Interviewer: What surface does the binder cover? Our target is an anti-sigma factor antagonist from Micromonospora, possibly just one domain of it.

Target: MGERSDRIDVQVSVGDKVVQVRVAGEVDIATVAAFRSALWSAPARPVVQLELSGLRLLSAAGVRTLLAAHLRIRARGGELVLVDPTPVVARVLRATGLHRVMPILEPARVVEAARRPVPADLIGAARRPPAAPDGLVLAA

Starting binder, a 64-residue minibinder: SLKNKSKKEAYEELLKIFDEMLREYDEEFEKYKNSDPEKFDKAIDEFMDKFDEYLDRLEELFSQ

Predicted structure:
């Protein structure tokens, strides 16, 4: 159960208490409709887990969709939880402030790194390869 | 003015604005959380209009 194109792959798995949504590839203005459709079509459950380990790009359109999904899910009694974002996506979530809005589940090492303040110069990194901030240690 | 501020200072101001938006929405949510879910859809749309403006300001800041 999912949507797939050359640039995005979305898989939905429905359990009794948890809906798992796995998104891989790129979320931008051209693919965001598929991303939104999967989140809006998920049945109401106490938890919606959005698995992000395969997501390489999250544009402003994707950020907007995430926040709208969060608000909608919460209004219906659930909670949207983000799982294992890539370093690039994690930086976008921090730069936009979404890390303050919905929980992000990461390995312990990555969680410690993600709680560090994002340097202002990383906010424009959407167009360049991500670089580790000073003192950041990531699991291999 | 923002023209005379560093990118860091401008970004911190935008984060503060976003924090205030979230706090205001959370207060409204707590008042009306037992209300008709369709009434929440309107509140969500209104919040998202403000968030769209916030995102525009972030993109403008980082396109300079």
């Amino acid at each position: 159960m999912g949507e797939r194109s050359d640039r995005i792959d979305v898989q939905v798995s429905v359990g009794d208490k948890v809906v798992q949504v796995r998104v891989a590839g790129e979320v931008d203005i051209a693919t965001v409709a598929a991303f939104r459709s999967a989140l809006w079509s998920a049945p109401a459950r106490p938890v919606v887990q959005l698995e992000l380990s395969g997501l390489r790009l999250l544009s402003a359109a994707g950020v907007r969709t995430l926040l709208a999904a969060h608000l909608r899910i919460r209004a219906r009694g659930g909670e949207l939880v983000l799982v294992d974002p890539t370093p690039v996506v994690a930086r976008v979530l921090r730069a936009t402030g979404l890390h303050r809005v919905m929980p992000i589940l990461e390995p312990a090492r990555v969680v410690e790194a993600a709680r560090r303040p994002v340097p202002a110069d990383l906010i424009g990194a959407a167009r360049r390869p991500p670089a580790a901030p000073d003192g950041l240690v990531l699991a291999a | 003015s923002l023209k005379n501020k560093s990118k860091k200072e401008a970004y911190e101001e935008l984060l503060k604005i976003f924090d205030e938006m979230l706090r205001e929405y959370d207060e409204e949510f707590e008042k009306y959380k037992n209300s008709d879910p369709e009434k929440f859809d309107k509140a969500i749309d209104e919040f998202m209009d403000k968030f769209d403006e916030y995102l525009d300001r972030l993109e403008e800041l980082f396109s300079q």

Designer: A mostly helical patch, with hydrophobic L67, L71, L98 and V101 bordered by R64, R74 and R100. Two binder helices lie across it. Every structure and binding outcome here is computed, and none is measured.

Interviewer: We begin with D26E. The binder's D26, on the first helix, forms a salt bridge with the target's R74. What is the expected affinity change?

Designer: A large decrease, with no reliable bound structure. Glutamate keeps the charge but adds a carbon, so length may matter here. The starting binder remains the working design.

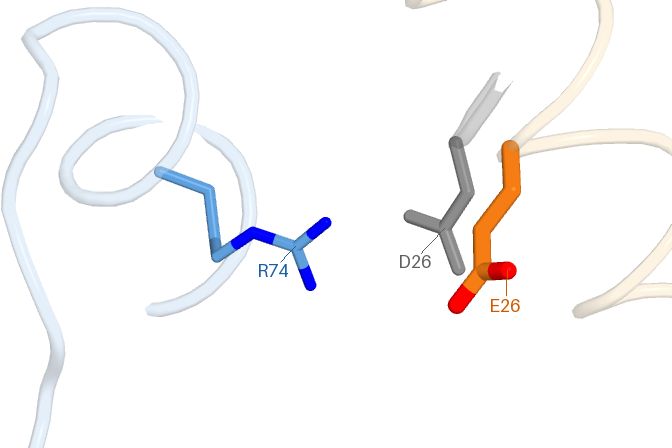
Binder mutation D26E beside R74, with the old side chain gray, the new one orange and target residues blue. Dashes in these pictures mark polar contacts in a single prediction; a bond that most other predictions lack is treated as absent in the text.

Interviewer: Next is F29Y, further along that helix, where phenylalanine rests against the target's R74. How does it affect the bound state?

Designer: Predicted stability is essentially unaltered, so it is not kept. Tyrosine hydrogen bonds to R74's backbone, perhaps just trading one contact for another.

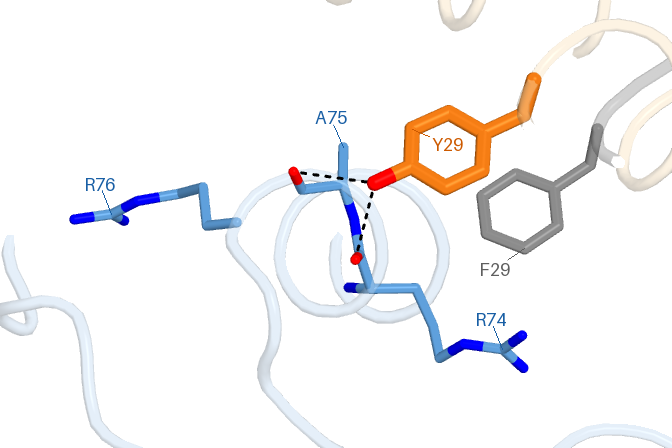
F29Y with target residues R74, A75 and R76.

Interviewer: Now K8N, D19N and D26E. K8 has no lasting contact, while D19 and D26 pair with the target's R100 and R74. Is binding up, down or flat?

Designer: Far down in the prediction, with no dependable placement. D26E does that alone, so we learn little about the other two.

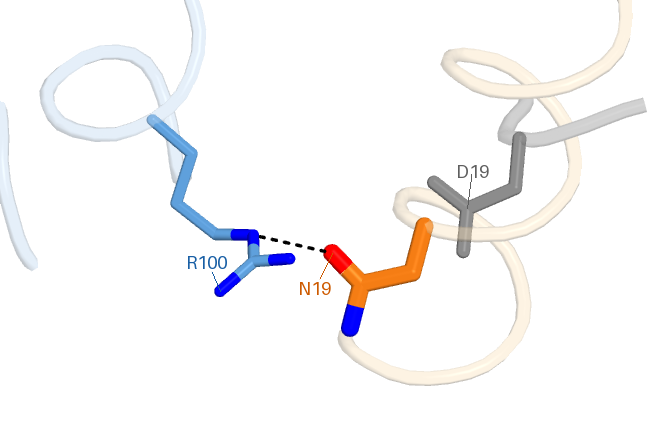
D19N near the target's R100.

Interviewer: Then D26N, I44M and Y54M. D26 pairs with R74. On the second helix, I44 touches the target's L71, and Y54 lies against T96, hydrogen bonding to its backbone. How does this stack up?

Designer: Far behind the working design on predicted binding, without a convincing complex. A charge and a hydroxyl disappear together, and either loss, or I44M, could matter.

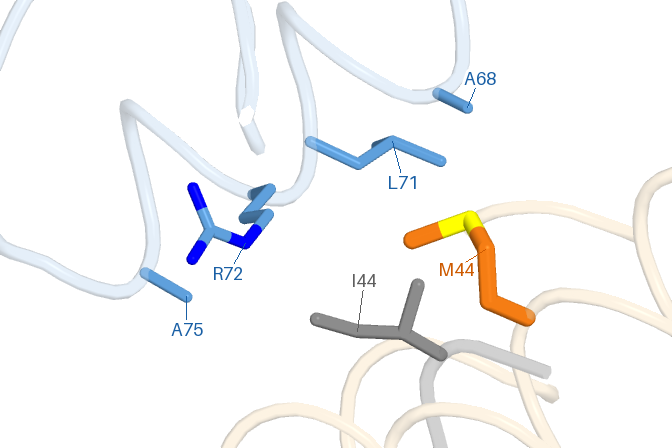
I44M among target residues A68, L71, R72 and A75.

Interviewer: L22Y changes a first-helix leucine that touches the target's V101. What happens to expected affinity?

Designer: A large increase, and this becomes the working design. Tyrosine keeps V101 while also leaning on and hydrogen bonding to the target's H70. Its longer, polar-tipped ring probably reaches a partner that leucine cannot.

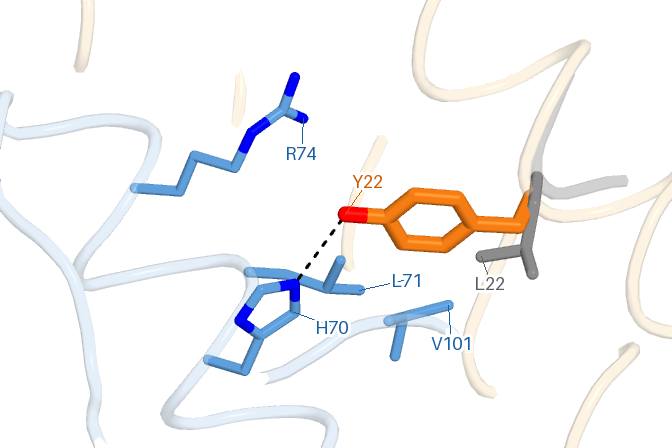
L22Y with target residues H70, L71, R74 and V101.

Interviewer: This round combines D26E, E28L and F29Y. D26 pairs with R74, E28 has no regular partner, and F29 now touches R74 and A75. What becomes of the bound state?

Designer: It is predicted to be strongly destabilised. Yet E26 keeps the salt bridge, Y29 touches R74 and bonds to its backbone, and L28 stays clear. The contacts don't explain the drop, though D26E's earlier result makes it a suspect.

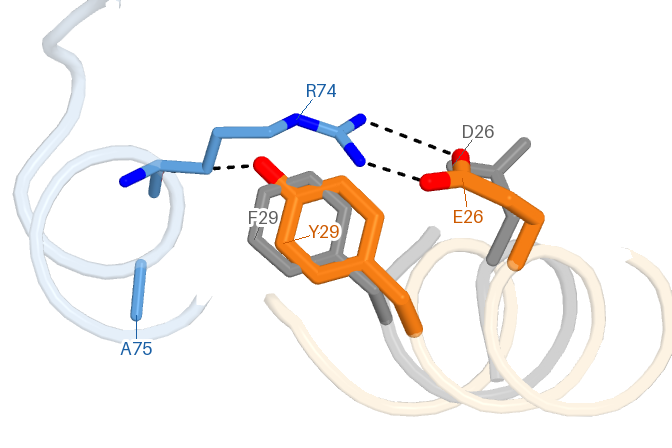
F29Y and D26E beside the target's R74 and A75.

Interviewer: M48Q alters a second-helix methionine nestled against the target's R64, L67 and A68. Up, down or flat?

Designer: Computed binding is sharply down, and the binder finds no reliable position. Glutamine is similar in size, but its amide is probably costly to bury on this greasy surface.

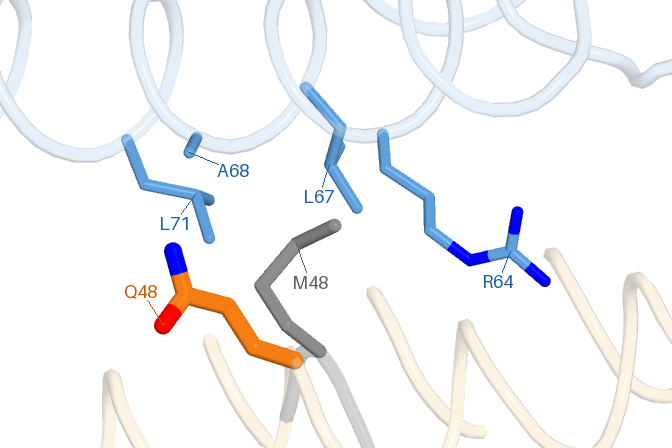
M48Q with target residues R64, L67, A68 and L71.

Interviewer: D52E lengthens a second-helix aspartate that lies against the target's R64 in a salt bridge. How does it compare with the working design?

Designer: Far behind in predicted binding, with no trustworthy complex. As at position 26, charge alone seems insufficient, and the shorter reach may suit the arginine.

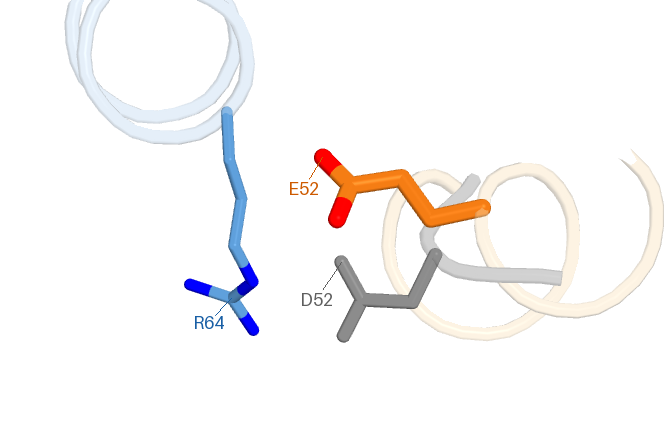
D52E near the target's R64, with the variant overlaid on the earlier design's pose.

Interviewer: Next come F18S, F51V and D52I. F18 covers the target's G97 and V101, F51 covers V63, L67 and L98, and D52 pairs with R64. The expected affinity change?

Designer: A large decrease, and no credible pose. Removing two rings and a charge plausibly strips the interface, but the effects can't be separated.

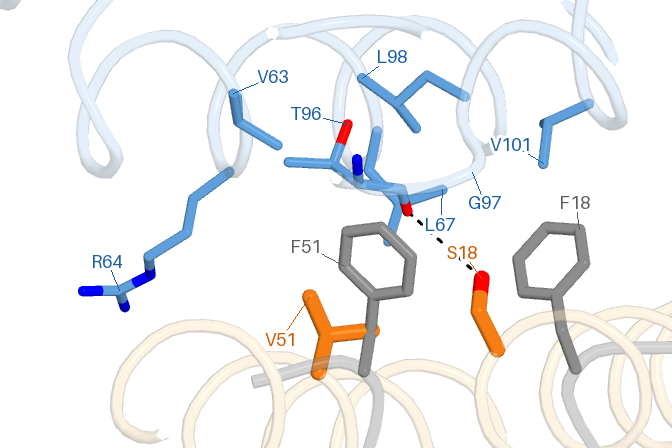
F51V and F18S facing target residues V63, R64, L67, T96, G97, L98 and V101.

Interviewer: Now L2F, Y11H and D19G. L2 sits in a loop without steady contact. Y11 touches the target's A95 and hydrogen bonds to the backbones of R94 and A95. D19 pairs with R100. How does the bound state respond?

Designer: It is predicted to be stabilised, and all three enter the working design. H11 keeps both A95 contacts, F2 and G19 have no steady partners, and the binder's F18 picks up L67. The source of the gain is unclear, but the R100 salt bridge appears dispensable.

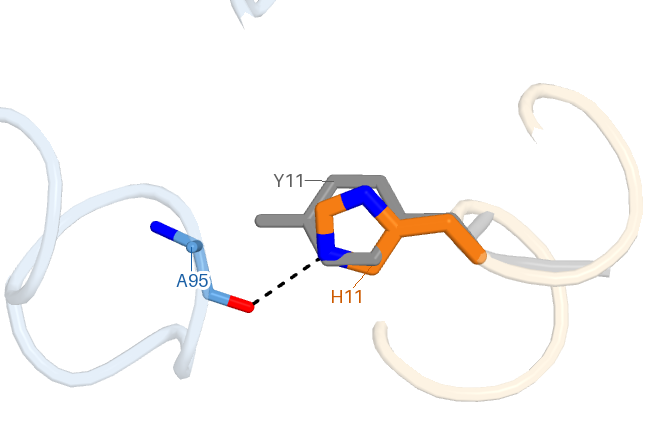
Y11H beside the target's A95, with the old binder overlaid on the new pose.

Interviewer: Then F29Y, F40L and F47L. F29 touches the target's R74 and A75. On the second helix, F40 touches A75, and F47 touches L67 and L71. Up, down or flat?

Designer: Up, by prediction, so all three carry forward. The binder shifts, leaving Y29 on R74, L40 on A75 and L47 on L71. Its Y25 gains a hydrogen bond to R74 as Y22 loses one, M48 reaches L71, L55 reaches V63, and F18 leaves L67. Smaller side chains may let the helices settle differently, though no single mutation earns the credit.

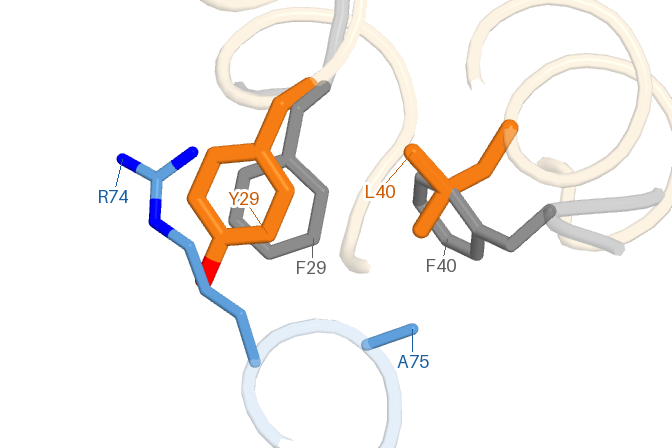
F29Y and F40L with the target's R74 and A75.

Interviewer: Y29K replaces the tyrosine resting on the target's R74. How does that stack up?

Designer: Behind the working design on predicted binding. Lysine puts a positive charge near R74, and the binder's Y25 loses its hydrogen bond there. Repulsion is a likely cause, despite a new contact from L15 to the target's R100.

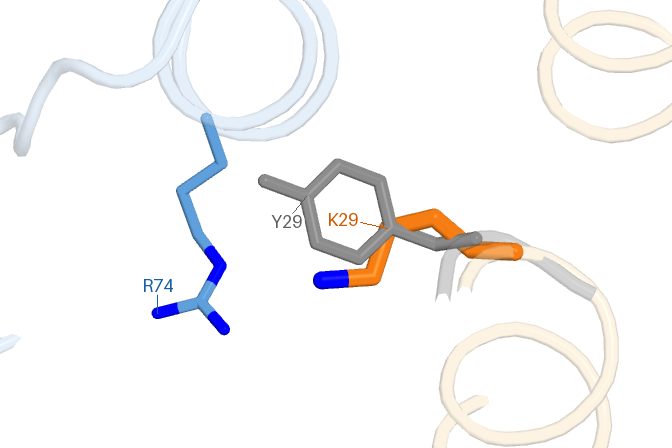
Y29K beside the target's R74, with the old binder overlaid on the new pose.

Interviewer: Next are L15P, Y29W and M48I. L15 only grazes the target's R94 to G97 and R100, Y29 touches R74, and M48 meets R64, L67, A68 and L71. What is expected of affinity?

Designer: A large decrease, with no settled complex. Proline may disrupt the first helix, while bulky tryptophan or branched isoleucine may fit poorly.

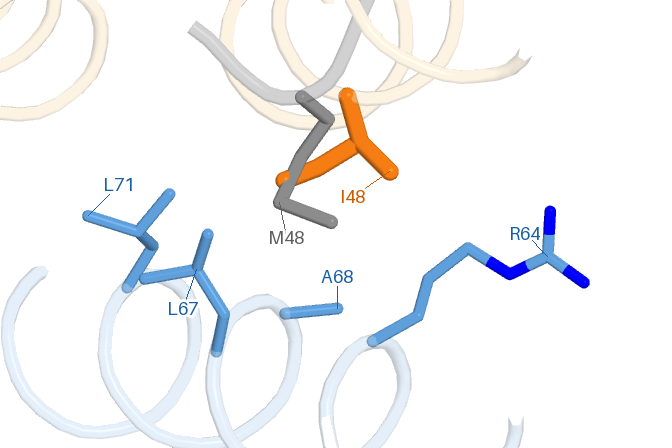
M48I among target residues R64, L67, A68 and L71.

Interviewer: Now L15N, D26L and D52M. L15 skims that same stretch, and the aspartates pair with the target's R74 and R64. What is the impact on the bound state?

Designer: Strong predicted destabilisation, without a reliable pose. Losing both acids is a plausible cause, though L15N may contribute.

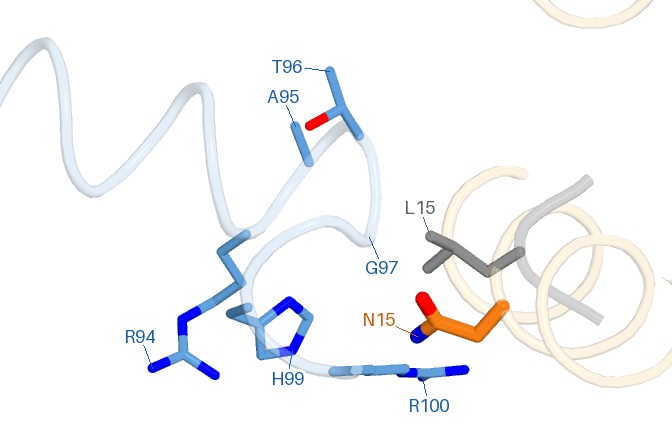
L15N near target residues R94 to G97, H99 and R100, with the variant overlaid on the earlier design's pose.

Interviewer: Consider L47V, M48Q and Y54N. L47 touches the target's L71, M48 spans R64, L67, A68 and L71, and Y54 holds T96. Up, down or flat?

Designer: Predicted binding is far down, with no clear placement. M48Q alone had that effect earlier, so the others can't be judged.

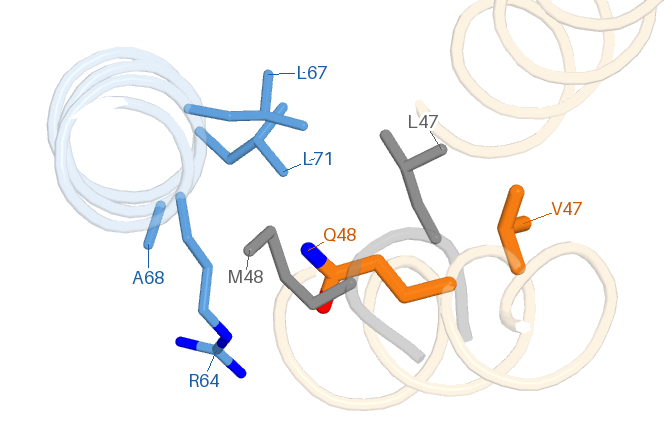
M48Q and L47V with target residues R64, L67, A68 and L71, the variant overlaid on the earlier design's pose.

Interviewer: Then F18L, Y29D and L58I. F18 covers the target's G97, L98 and V101, Y29 touches R74, and L58 touches T96. How does this compare?

Designer: Far behind in predicted binding. The binder shifts, with L18 trading L98 for L67, I58 adding A60, and D29 finding no steady partner. Y25 loses its bond to R74, and L47 and M48 leave L71. Those losses may outweigh new contacts from L15 and Y22.

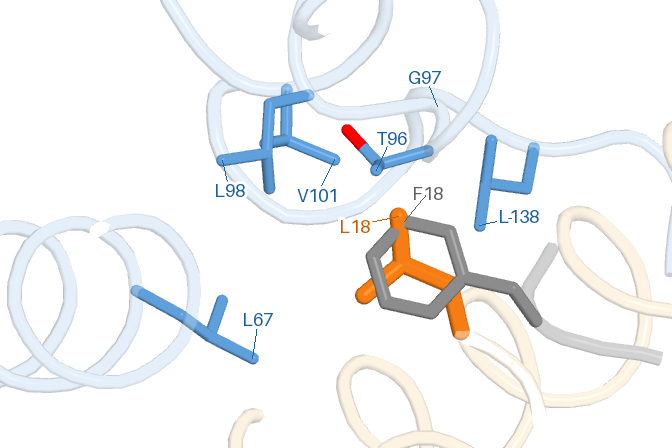
F18L with target residues L67, T96, G97, L98, V101 and L138.

Interviewer: Which design comes out best overall?

Designer: The one carrying L2F, Y11H, D19G, L22Y, F29Y, F40L and F47L. Its interface is confidently modelled, and its predicted binding is far better than the starting binder's.

Final sequence: SFKNKSKKEAHEELLKIFGEMYREYDEEYEKYKNSDPEKLDKAIDELMDKFDEYLDRLEELFSQ

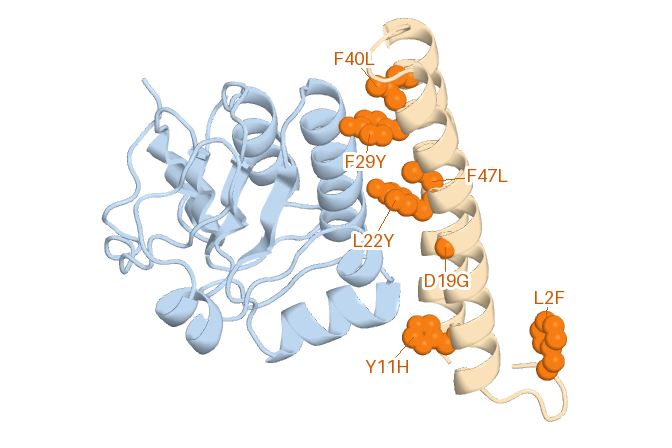
The whole final complex, with the target pale blue, the binder pale orange and side chains that differ from the start as orange spheres.

Interviewer: So what does this target want from a binder?

Designer: The predictions favor a hydrophobic centre, with the binder's F18, M48 and F51 covering the target's L67, L98 and V101, and I44 and L47 on L71. Tyrosine at 22, reaching H70, is the clearest single gain. Short acids at 26 and 52 suit R74 and R64, with Y25 and an uncharged ring at 29 also meeting R74. H11 and Y54 hydrogen bond to the backbone at A95 and T96, though neither is tested alone.

They disfavor lengthening either aspartate, putting polar glutamine at 48, or placing a positive charge at 29 beside R74.